Sequence changes in a nanobody against an Enterobacteriaceae prophage protein

The target is a prophage protein from Enterobacteriaceae.

Target sequence: MRDDRFNSLKQEFSGVPDDAADALSSISEIMRVAFFFLCTDERRDTGLNILDIAANYADFVTEAVLRKTTDGD

Starting nanobody, numbered sequentially along the chain: QVQLVETGGGLVQPGGSLKLSCAASGSISSLLSVGWYRQAPGKQRELVATMTGRGVIISEDSVKGRFTISRDNAKNTVYLQMNSLKPEDTAVYYCNAIEYDGTYPEYWGQGTQVTVSS

Structure prediction before any mutation:
Amino acid sequence: MRDDRFNSLKQEFSGVPDDAADALSSISEIMRVAFFFLCTDERRDTGLNILDIAANYADFVTEAVLRKTTDGD
Amino acid sequence: QVQLVETGGGLVQPGGSLKLSCAASGSISSLLSVGWYRQAPGKQRELVATMTGRGVIISEDSVKGRFTISRDNAKNTVYLQMNSLKPEDTAVYYCNAIEYDGTYPEYWGQGTQVTVSS
Repeated sequence: MRDDRFNSLKQEFSGVPDDAADALSSISEIMRVAFFFLCTDERRDTGLNILDIAANYADFVTEAVLRKTTDGD
Repeated sequence: QVQLVETGGGLVQPGGSLKLSCAASGSISSLLSVGWYRQAPGKQRELVATMTGRGVIISEDSVKGRFTISRDNAKNTVYLQMNSLKPEDTAVYYCNAIEYDGTYPEYWGQGTQVTVSS
């Protein structure tokens, strides 16, 4: 992942968990919100946008974890 | 059975600020989400900003950087700080909650009018 994209995601998800266990719980919660909206005809586009947020959060956490394990020596 | 009561609406000049409050009858941190929608005349009700039980914020792009959603779990209250208000922000603002259970019950407040006009 490019540093500018990672920094943008970091800003978007500031104040939320970036450890894997808490982040998975938050992603699950966002996906349930997205599913609720996708099942409502007039809110379908909003549901798709929320699902994209869940995917970007997963990308952010994955990259944050990888940077912690590959940074150093 | 969650009751939601909005306060803080009113008339404000362009560039002004308002803070909306939504008092909930129960714990807001146990809800799937709690947040704000708006409906302008002749338009569909649209999401403005919502916060999940774990604190994840979902906002419409047109309000990012201008509107800030926050909460006080001890008071079971959700806030919408609206800055740099524009005439296109004129709408009825509704508090909305979704319970975290198998049927996802949805609750709405009565709405509070926000009017941005010179």

Nothing here was measured in a lab: the structures are computed, and each effect on binding is judged from how a structure prediction model rates the interface.

1. What happens when the starting nanobody takes two mutations together, V56K in CDR2 and Y100W in CDR3?

Result: Predicted binding is weaker, so the start remains the running best. V56 lies against the target's I30, and K56 still does. Y100 both stacks against and hydrogen-bonds to the target's R32, while W100 keeps only the packing. A charged lysine probably suits greasy I30 poorly, but the pair cannot show which mutation costs more.

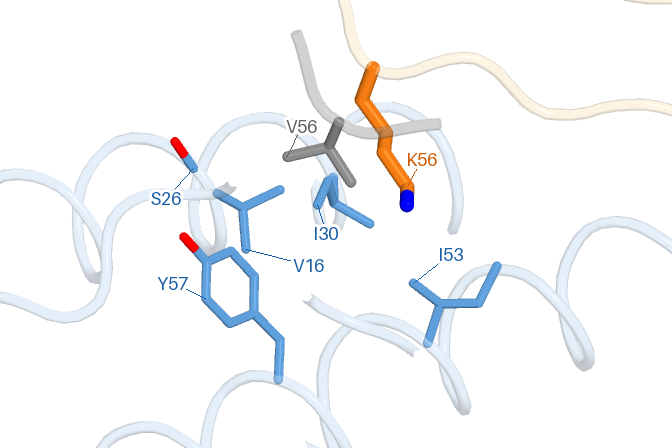
Close-up of V56K, with the old side chain gray, the new one orange and the target's V16, S26, I30, I53 and Y57 blue. Each close-up shows one of several predicted models, with close polar atoms joined by dashes; the description keeps to bonds found in a majority of the models.

2. What do the neighboring CDR2 mutations G53R and R54Y do to the starting nanobody?

Result: Stronger predicted binding, and both mutations are carried forward in the new running best. G53 offers only a backbone hydrogen bond to the target's E29; R53 packs there and forms a salt bridge. R54 touches the target's S25 and E29, whereas Y54 also covers P17 and S26. The binder's T52 lets go of E29, while its V56 gains the target's V16 and Y57. Pairing positive R53 with negative E29 likely helps, though the two mutations are not separated.

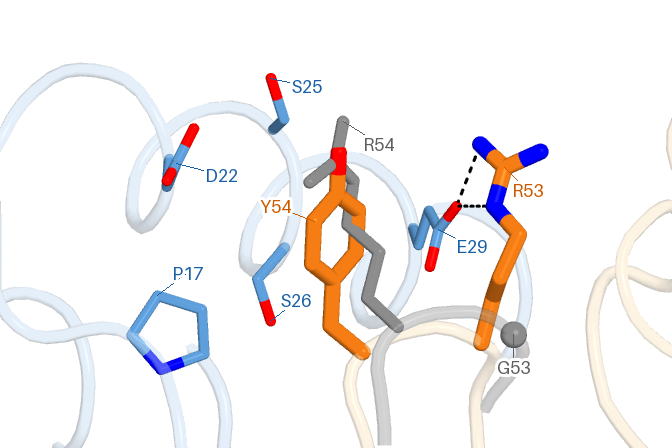
Close-up of G53R and R54Y, with the target's P17, D22, S25, S26 and E29.

3. Can Y54 go back to arginine, as Y54R, while CDR3 takes Y104F?

Result: Predicted binding is weaker, and the running best is unchanged. R54 gains a salt bridge and a backbone hydrogen bond to the target's E29 but gives up P17. F104 still meets the target's R32 but no longer F36. Elsewhere, the binder's V56 loses V16 and Y57, and its I58 loses I53. The lost packing may outweigh the added charge pairing, with the blame shared between two mutations.

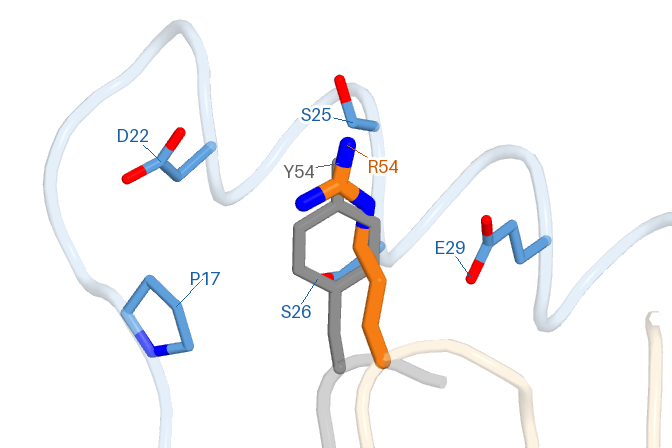
Close-up of Y54R, with the target's P17, D22, S25, S26 and E29.

4. How does the running best respond to Y54E in CDR2 combined with Y104N in CDR3?

Result: This design also has weaker predicted binding and is not kept. E54 holds the target's S26 and E29, with a backbone hydrogen bond to E29, but loses P17 and S25. N104 has no steady contact in place of Y104's packing against the target's R32 and F36. The binder's V56 again loses V16 and Y57. Repulsion between E54 and E29, both negative, is a plausible part of the cost, but N104 may matter as much.

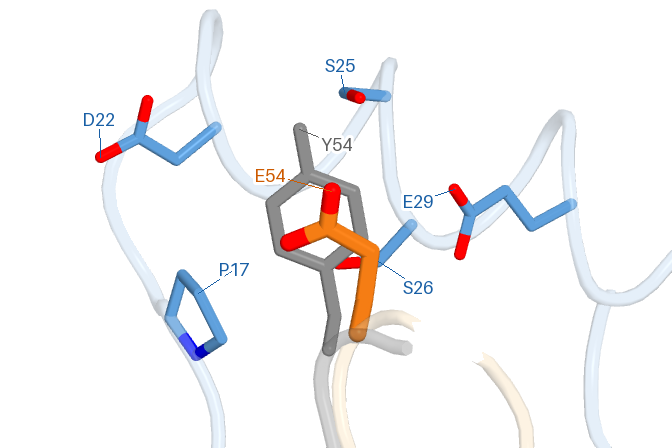
Close-up of Y54E, with the target's P17, D22, S25, S26 and E29.

5. Does one extra carbon matter in CDR2, when V56L is made alone?

Result: Predicted binding stays about the same, and V56 is kept. V56 lies against the target's V16, I30 and Y57; L56 keeps the first two, trades Y57 for F13 and I53, and the binder's I58 loses I53. Both side chains are greasy, which probably explains why this patch accepts either.

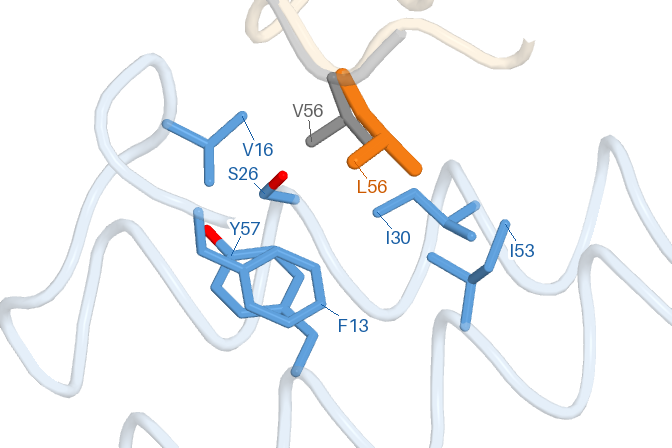
Close-up of V56L, with the target's F13, V16, S26, I30, I53 and Y57.

6. What if Y54 shrinks to serine, as Y54S, alongside Y104F?

Result: Weaker predicted binding; the running best stands. S54 makes side-chain hydrogen bonds to the target's S26 and E29, plus a backbone hydrogen bond to E29, but packs only against S26. F104 keeps the target's R32 and F36. Serine's small size, leaving little surface for packing, may be the problem, although the loss of Y104's hydroxyl cannot be ruled out.

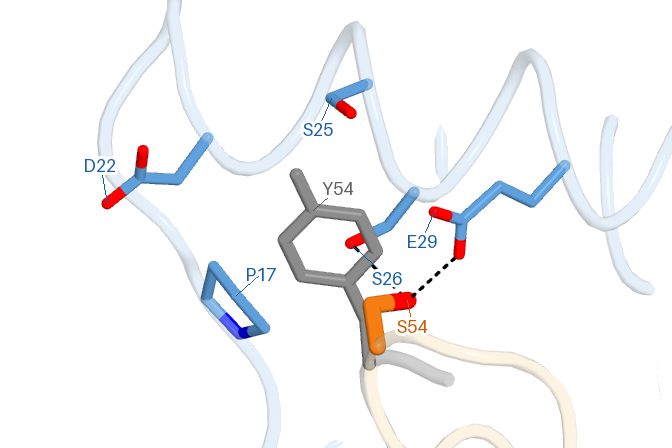
Close-up of Y54S, with the target's P17, D22, S25, S26 and E29.

7. What does Y100W in CDR3 do when it is made alone on the running best?

Result: Predicted binding is stronger, and W100 joins R53 and Y54 in the new running best. The residue rests against the target's R32 before and after, while the side chain of the binder's Y104 gains a hydrogen bond to the backbone of R32. Tryptophan's larger aromatic surface probably suits this spot. The same mutation was present in design 1, which casts suspicion on V56K there, though the backgrounds differ.

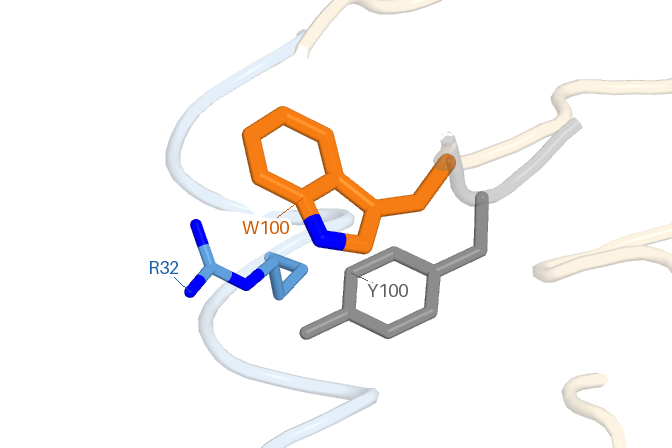
Close-up of Y100W, with the target's R32.

8. Can leucine replace both R53 in CDR2 and Y104 in CDR3, as R53L and Y104L?

Result: Predicted binding is far weaker, so neither mutation is kept. R53's packing and salt bridge with the target's E29 give way to a backbone hydrogen bond from L53. L104 keeps the target's F36 but loses R32 and F35. New hydrogen bonds to E29 from the binder's T52 and the backbone of Y54 do not make up for this. Leucine has no charge to offer E29, a likely part of the loss, but the pair leaves the shares unknown.

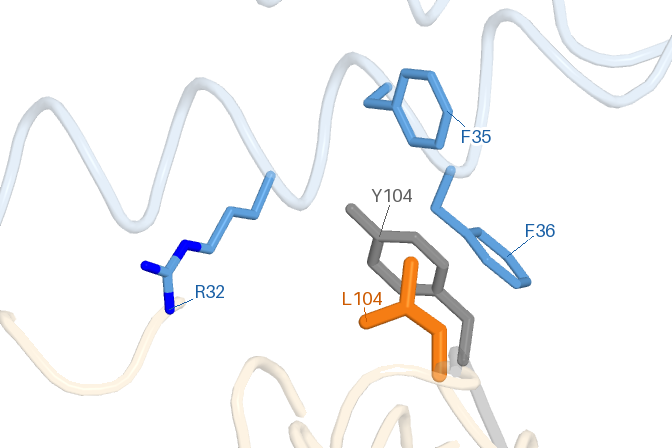
Close-up of Y104L, with the target's R32, F35 and F36.

9. What happens when S33, in CDR1, becomes the much bulkier isoleucine, as S33I?

Result: Weaker predicted binding, and S33 stays. S33 only grazes the target's V33, while I33 packs against V33 and F37. Yet the binder's Y104 loses its hydrogen bond to the R32 backbone and its packing against R32 and F35. The extra bulk may disturb Y104, so that contact gained in one place is paid for in another.

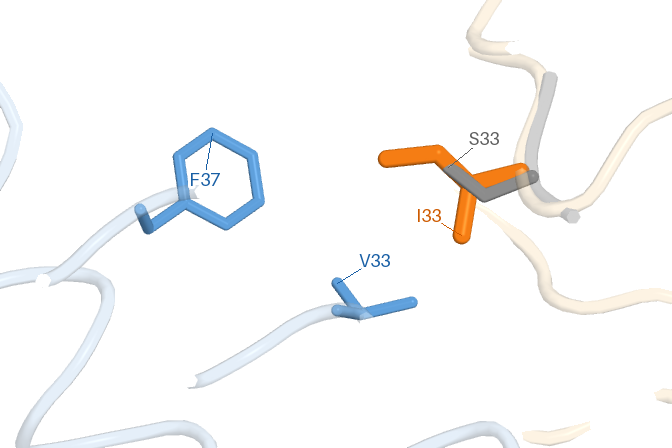
Close-up of S33I, with the target's V33 and F37.

10. And if S33 becomes small alanine instead, S33A, with I98L in CDR3?

Result: Predicted binding is stronger, and both mutations enter the new running best. A33 has the same light touch on the target's V33 as serine. I98 meets only the target's F36, whereas L98 reaches V33 as well. The binder's Y37 loses its packing against F37. Leucine's greasy side chain suits these greasy neighbors, a possible reason for the gain, but neither mutation is tested alone.

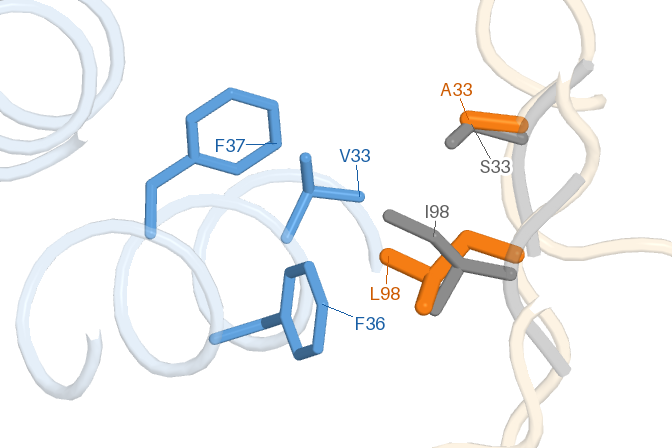
Close-up of S33A and I98L, with the target's V33, F36 and F37.

11. What does Y104 contribute, judging by the single mutation Y104D?

Result: Predicted binding is weaker, and Y104 is kept. Y104 packs against the target's R32, F35 and F36 and hydrogen-bonds to the R32 backbone; D104 holds no steady contact with the target. The binder's Y37 also swaps its hydrogen bond to R43 for packing against F37. Aspartate is small and has no aromatic ring, so it probably cannot replace the tyrosine's broad contact.

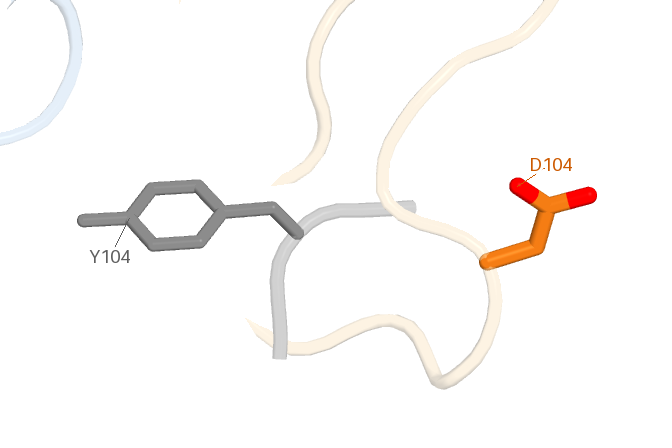
Close-up of Y104D, with the earlier binder laid onto the new pose; no target residue is close enough to be drawn.

12. Does I57F, a single CDR2 mutation at a residue near the edge of the contact, make a difference?

Result: A large one: predicted binding is far weaker, and I57 stays. I57 makes only marginal contact with the target's I53, and F57 makes no steady contact at all. So small a change at the interface does not explain so large a drop, and the cause remains open.

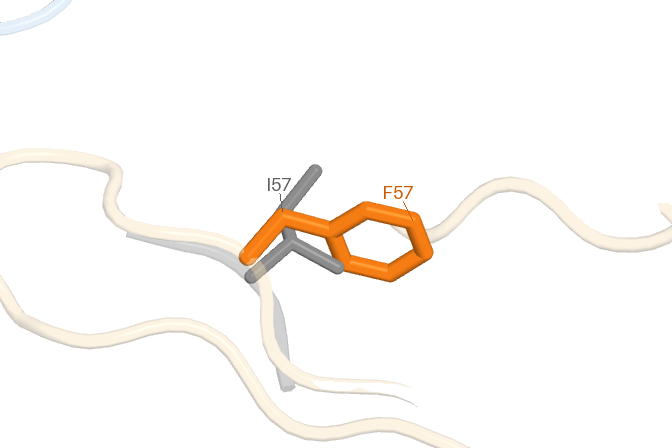
Close-up of I57F; no target residue is close enough to be drawn.

13. How does the running best take L32Y in CDR1 together with L98E in CDR3?

Result: Predicted binding is far weaker, and both leucines stay. L32 lies against the target's E29, R32 and V33, and L98 against V33 and F36. The model does not settle on a trustworthy placement for this design, so no new contacts can be read. A charged glutamate among greasy V33 and F36 is a likely source of trouble, but L32Y may contribute too.

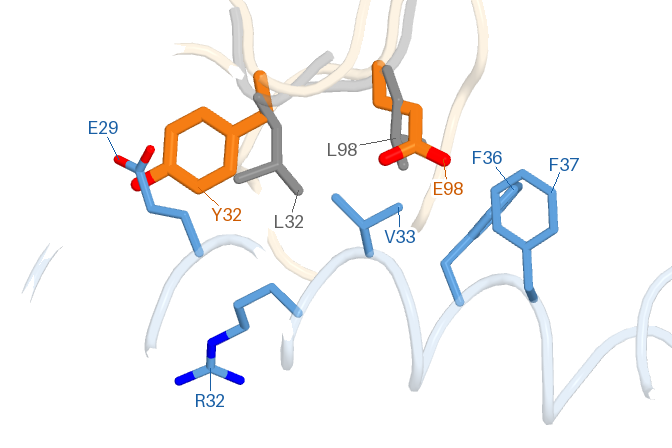
Close-up of L32Y and L98E, with the variant laid onto the earlier design's pose and the target's E29, R32, V33, F36 and F37.

14. Are near neighbors good enough, with R53K in CDR2 and L98I in CDR3?

Result: Far weaker predicted binding, so R53 and L98 remain. K53 still packs against the target's E29 and adds a backbone hydrogen bond, but the salt bridge is gone. I98 touches the same V33 and F36 as L98. The missing salt bridge is the clearest change and may be part of the reason, yet the contacts do not show how much each mutation costs.

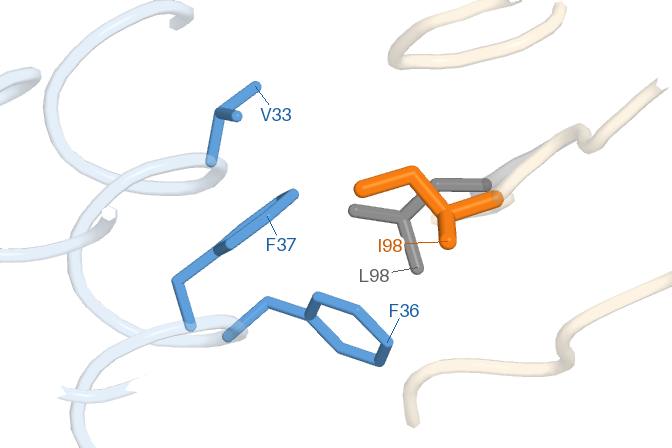
Close-up of L98I, with the target's V33, F36 and F37.

15. What follows from L32Q in CDR1 and G55E in CDR2?

Result: Predicted binding is far weaker; the running best keeps L32 and G55. L32 covers the target's E29, R32 and V33, while G55 merely brushes V16. With the mutations, the model gives no reliable placement, so the new contacts are unknown. Polar glutamine is probably a poor substitute for greasy L32, but G55E could be equally to blame.

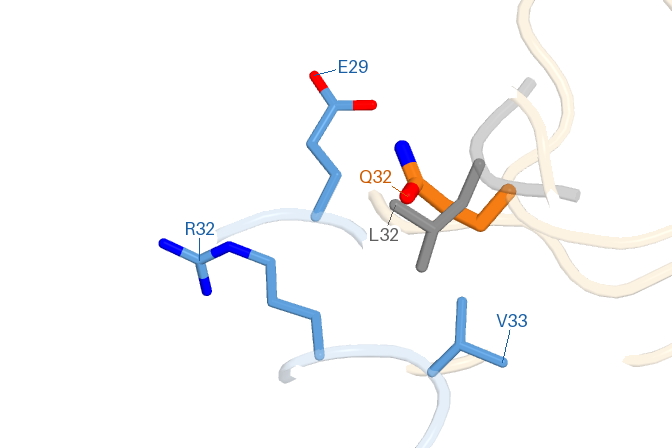
Close-up of L32Q, with the target's E29, R32 and V33.

16. Can CDR2 take G55Y while CDR3 takes Y104R?

Result: Predicted binding is weaker, and neither mutation is carried forward. Y55 has no more than glycine's faint contact with the target's V16. R104 keeps F35 and F36 but loses both the packing against R32 and the hydrogen bond to its backbone, while the binder's W100 gains F35. Two positive charges, R104 and the target's R32, probably sit together badly, though G55Y may also cost something.

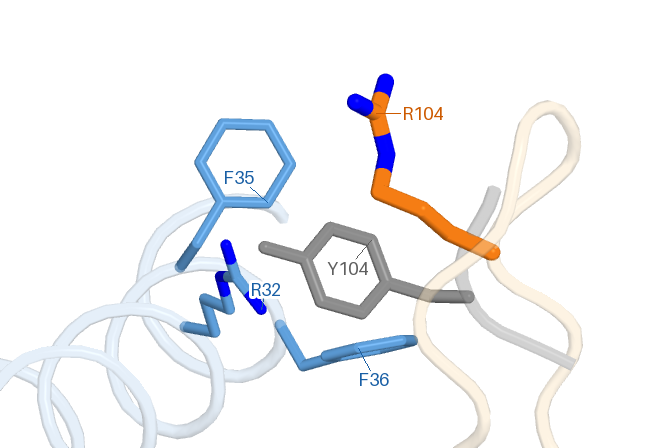
Close-up of Y104R, with the target's R32, F35 and F36.

17. What if V56 grows to phenylalanine, V56F, while L98 is trimmed to valine, L98V?

Result: Predicted binding is far weaker, leaving the running best as it was. F56 touches more of the target than V56 does: F13, V16, I30, I53 and Y57. V98, however, keeps F36 and loses V33. The binder's Y54 loses P17 while gaining a backbone hydrogen bond to E29, and Y104 loses its contacts with R32. Valine's smaller size may explain the lost V33 contact, but not which mutation drives the drop.

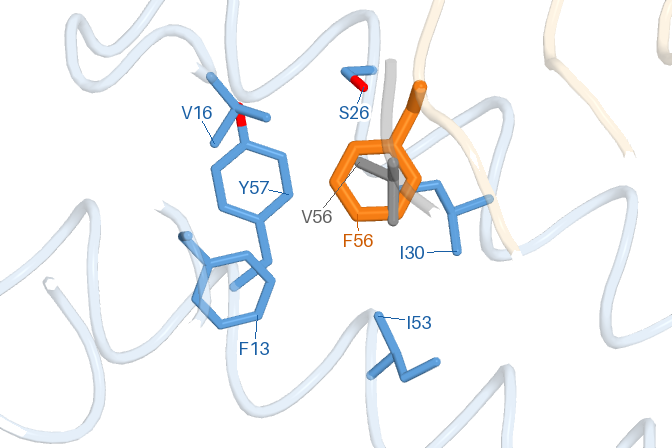
Close-up of V56F, with the target's F13, V16, S26, I30, I53 and Y57.

Which design comes out on top? It is design 10, which carries S33A, G53R, R54Y, I98L and Y100W. Its predicted binding is far stronger than the start's, and the modelled interface is held with moderate confidence.

Final sequence: QVQLVETGGGLVQPGGSLKLSCAASGSISSLLAVGWYRQAPGKQRELVATMTRYGVIISEDSVKGRFTISRDNAKNTVYLQMNSLKPEDTAVYYCNALEWDGTYPEYWGQGTQVTVSS

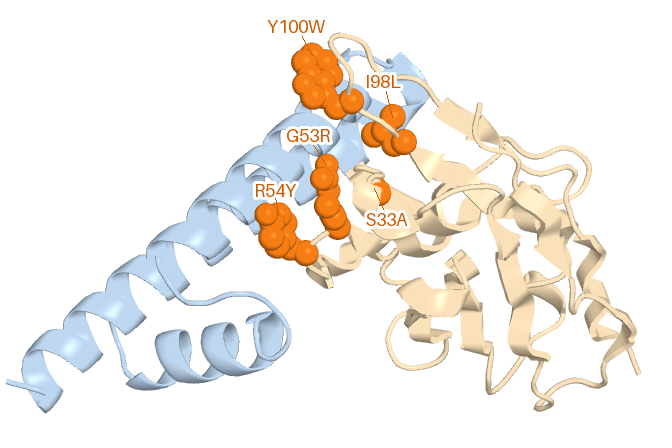
The whole final complex, with the target pale blue, the binder pale orange and the side chains that differ from the start shown as orange spheres.

What does this target want from a binder?

At E29, the predictions favor a positive partner that forms a salt bridge. R53 does so, and designs that replace it with lysine or leucine fall far behind, though each carries a second mutation. Beside it, the predictions favor tyrosine at position 54, spread over P17, S25, S26 and E29. Arginine, glutamate and serine all do worse there, but always with a change at Y104.

Around R32, F35 and F36, they favor aromatic side chains. W100 beats tyrosine when tested alone. Y104 is the best supported choice at its position: aspartate alone weakens predicted binding, and phenylalanine, asparagine, leucine and arginine all appear in weaker pairs.

The greasy surface wants greasy side chains of the right size. V56 and leucine are about equal against V16 and I30, while lysine and phenylalanine occur only in weaker pairs. L32 and L98 serve the area around V33, with less certainty, because every mutation at either position came with another.

Some positions call for restraint. Position 33 favors a small residue, since isoleucine alone weakens predicted binding. I57 should not become phenylalanine, even though the contacts do not say why. G55 is best left alone, as both replacements sit in weaker pairs. Y37 and E106, which both reach the target's R43 in the final model, were never mutated, so their importance is untested.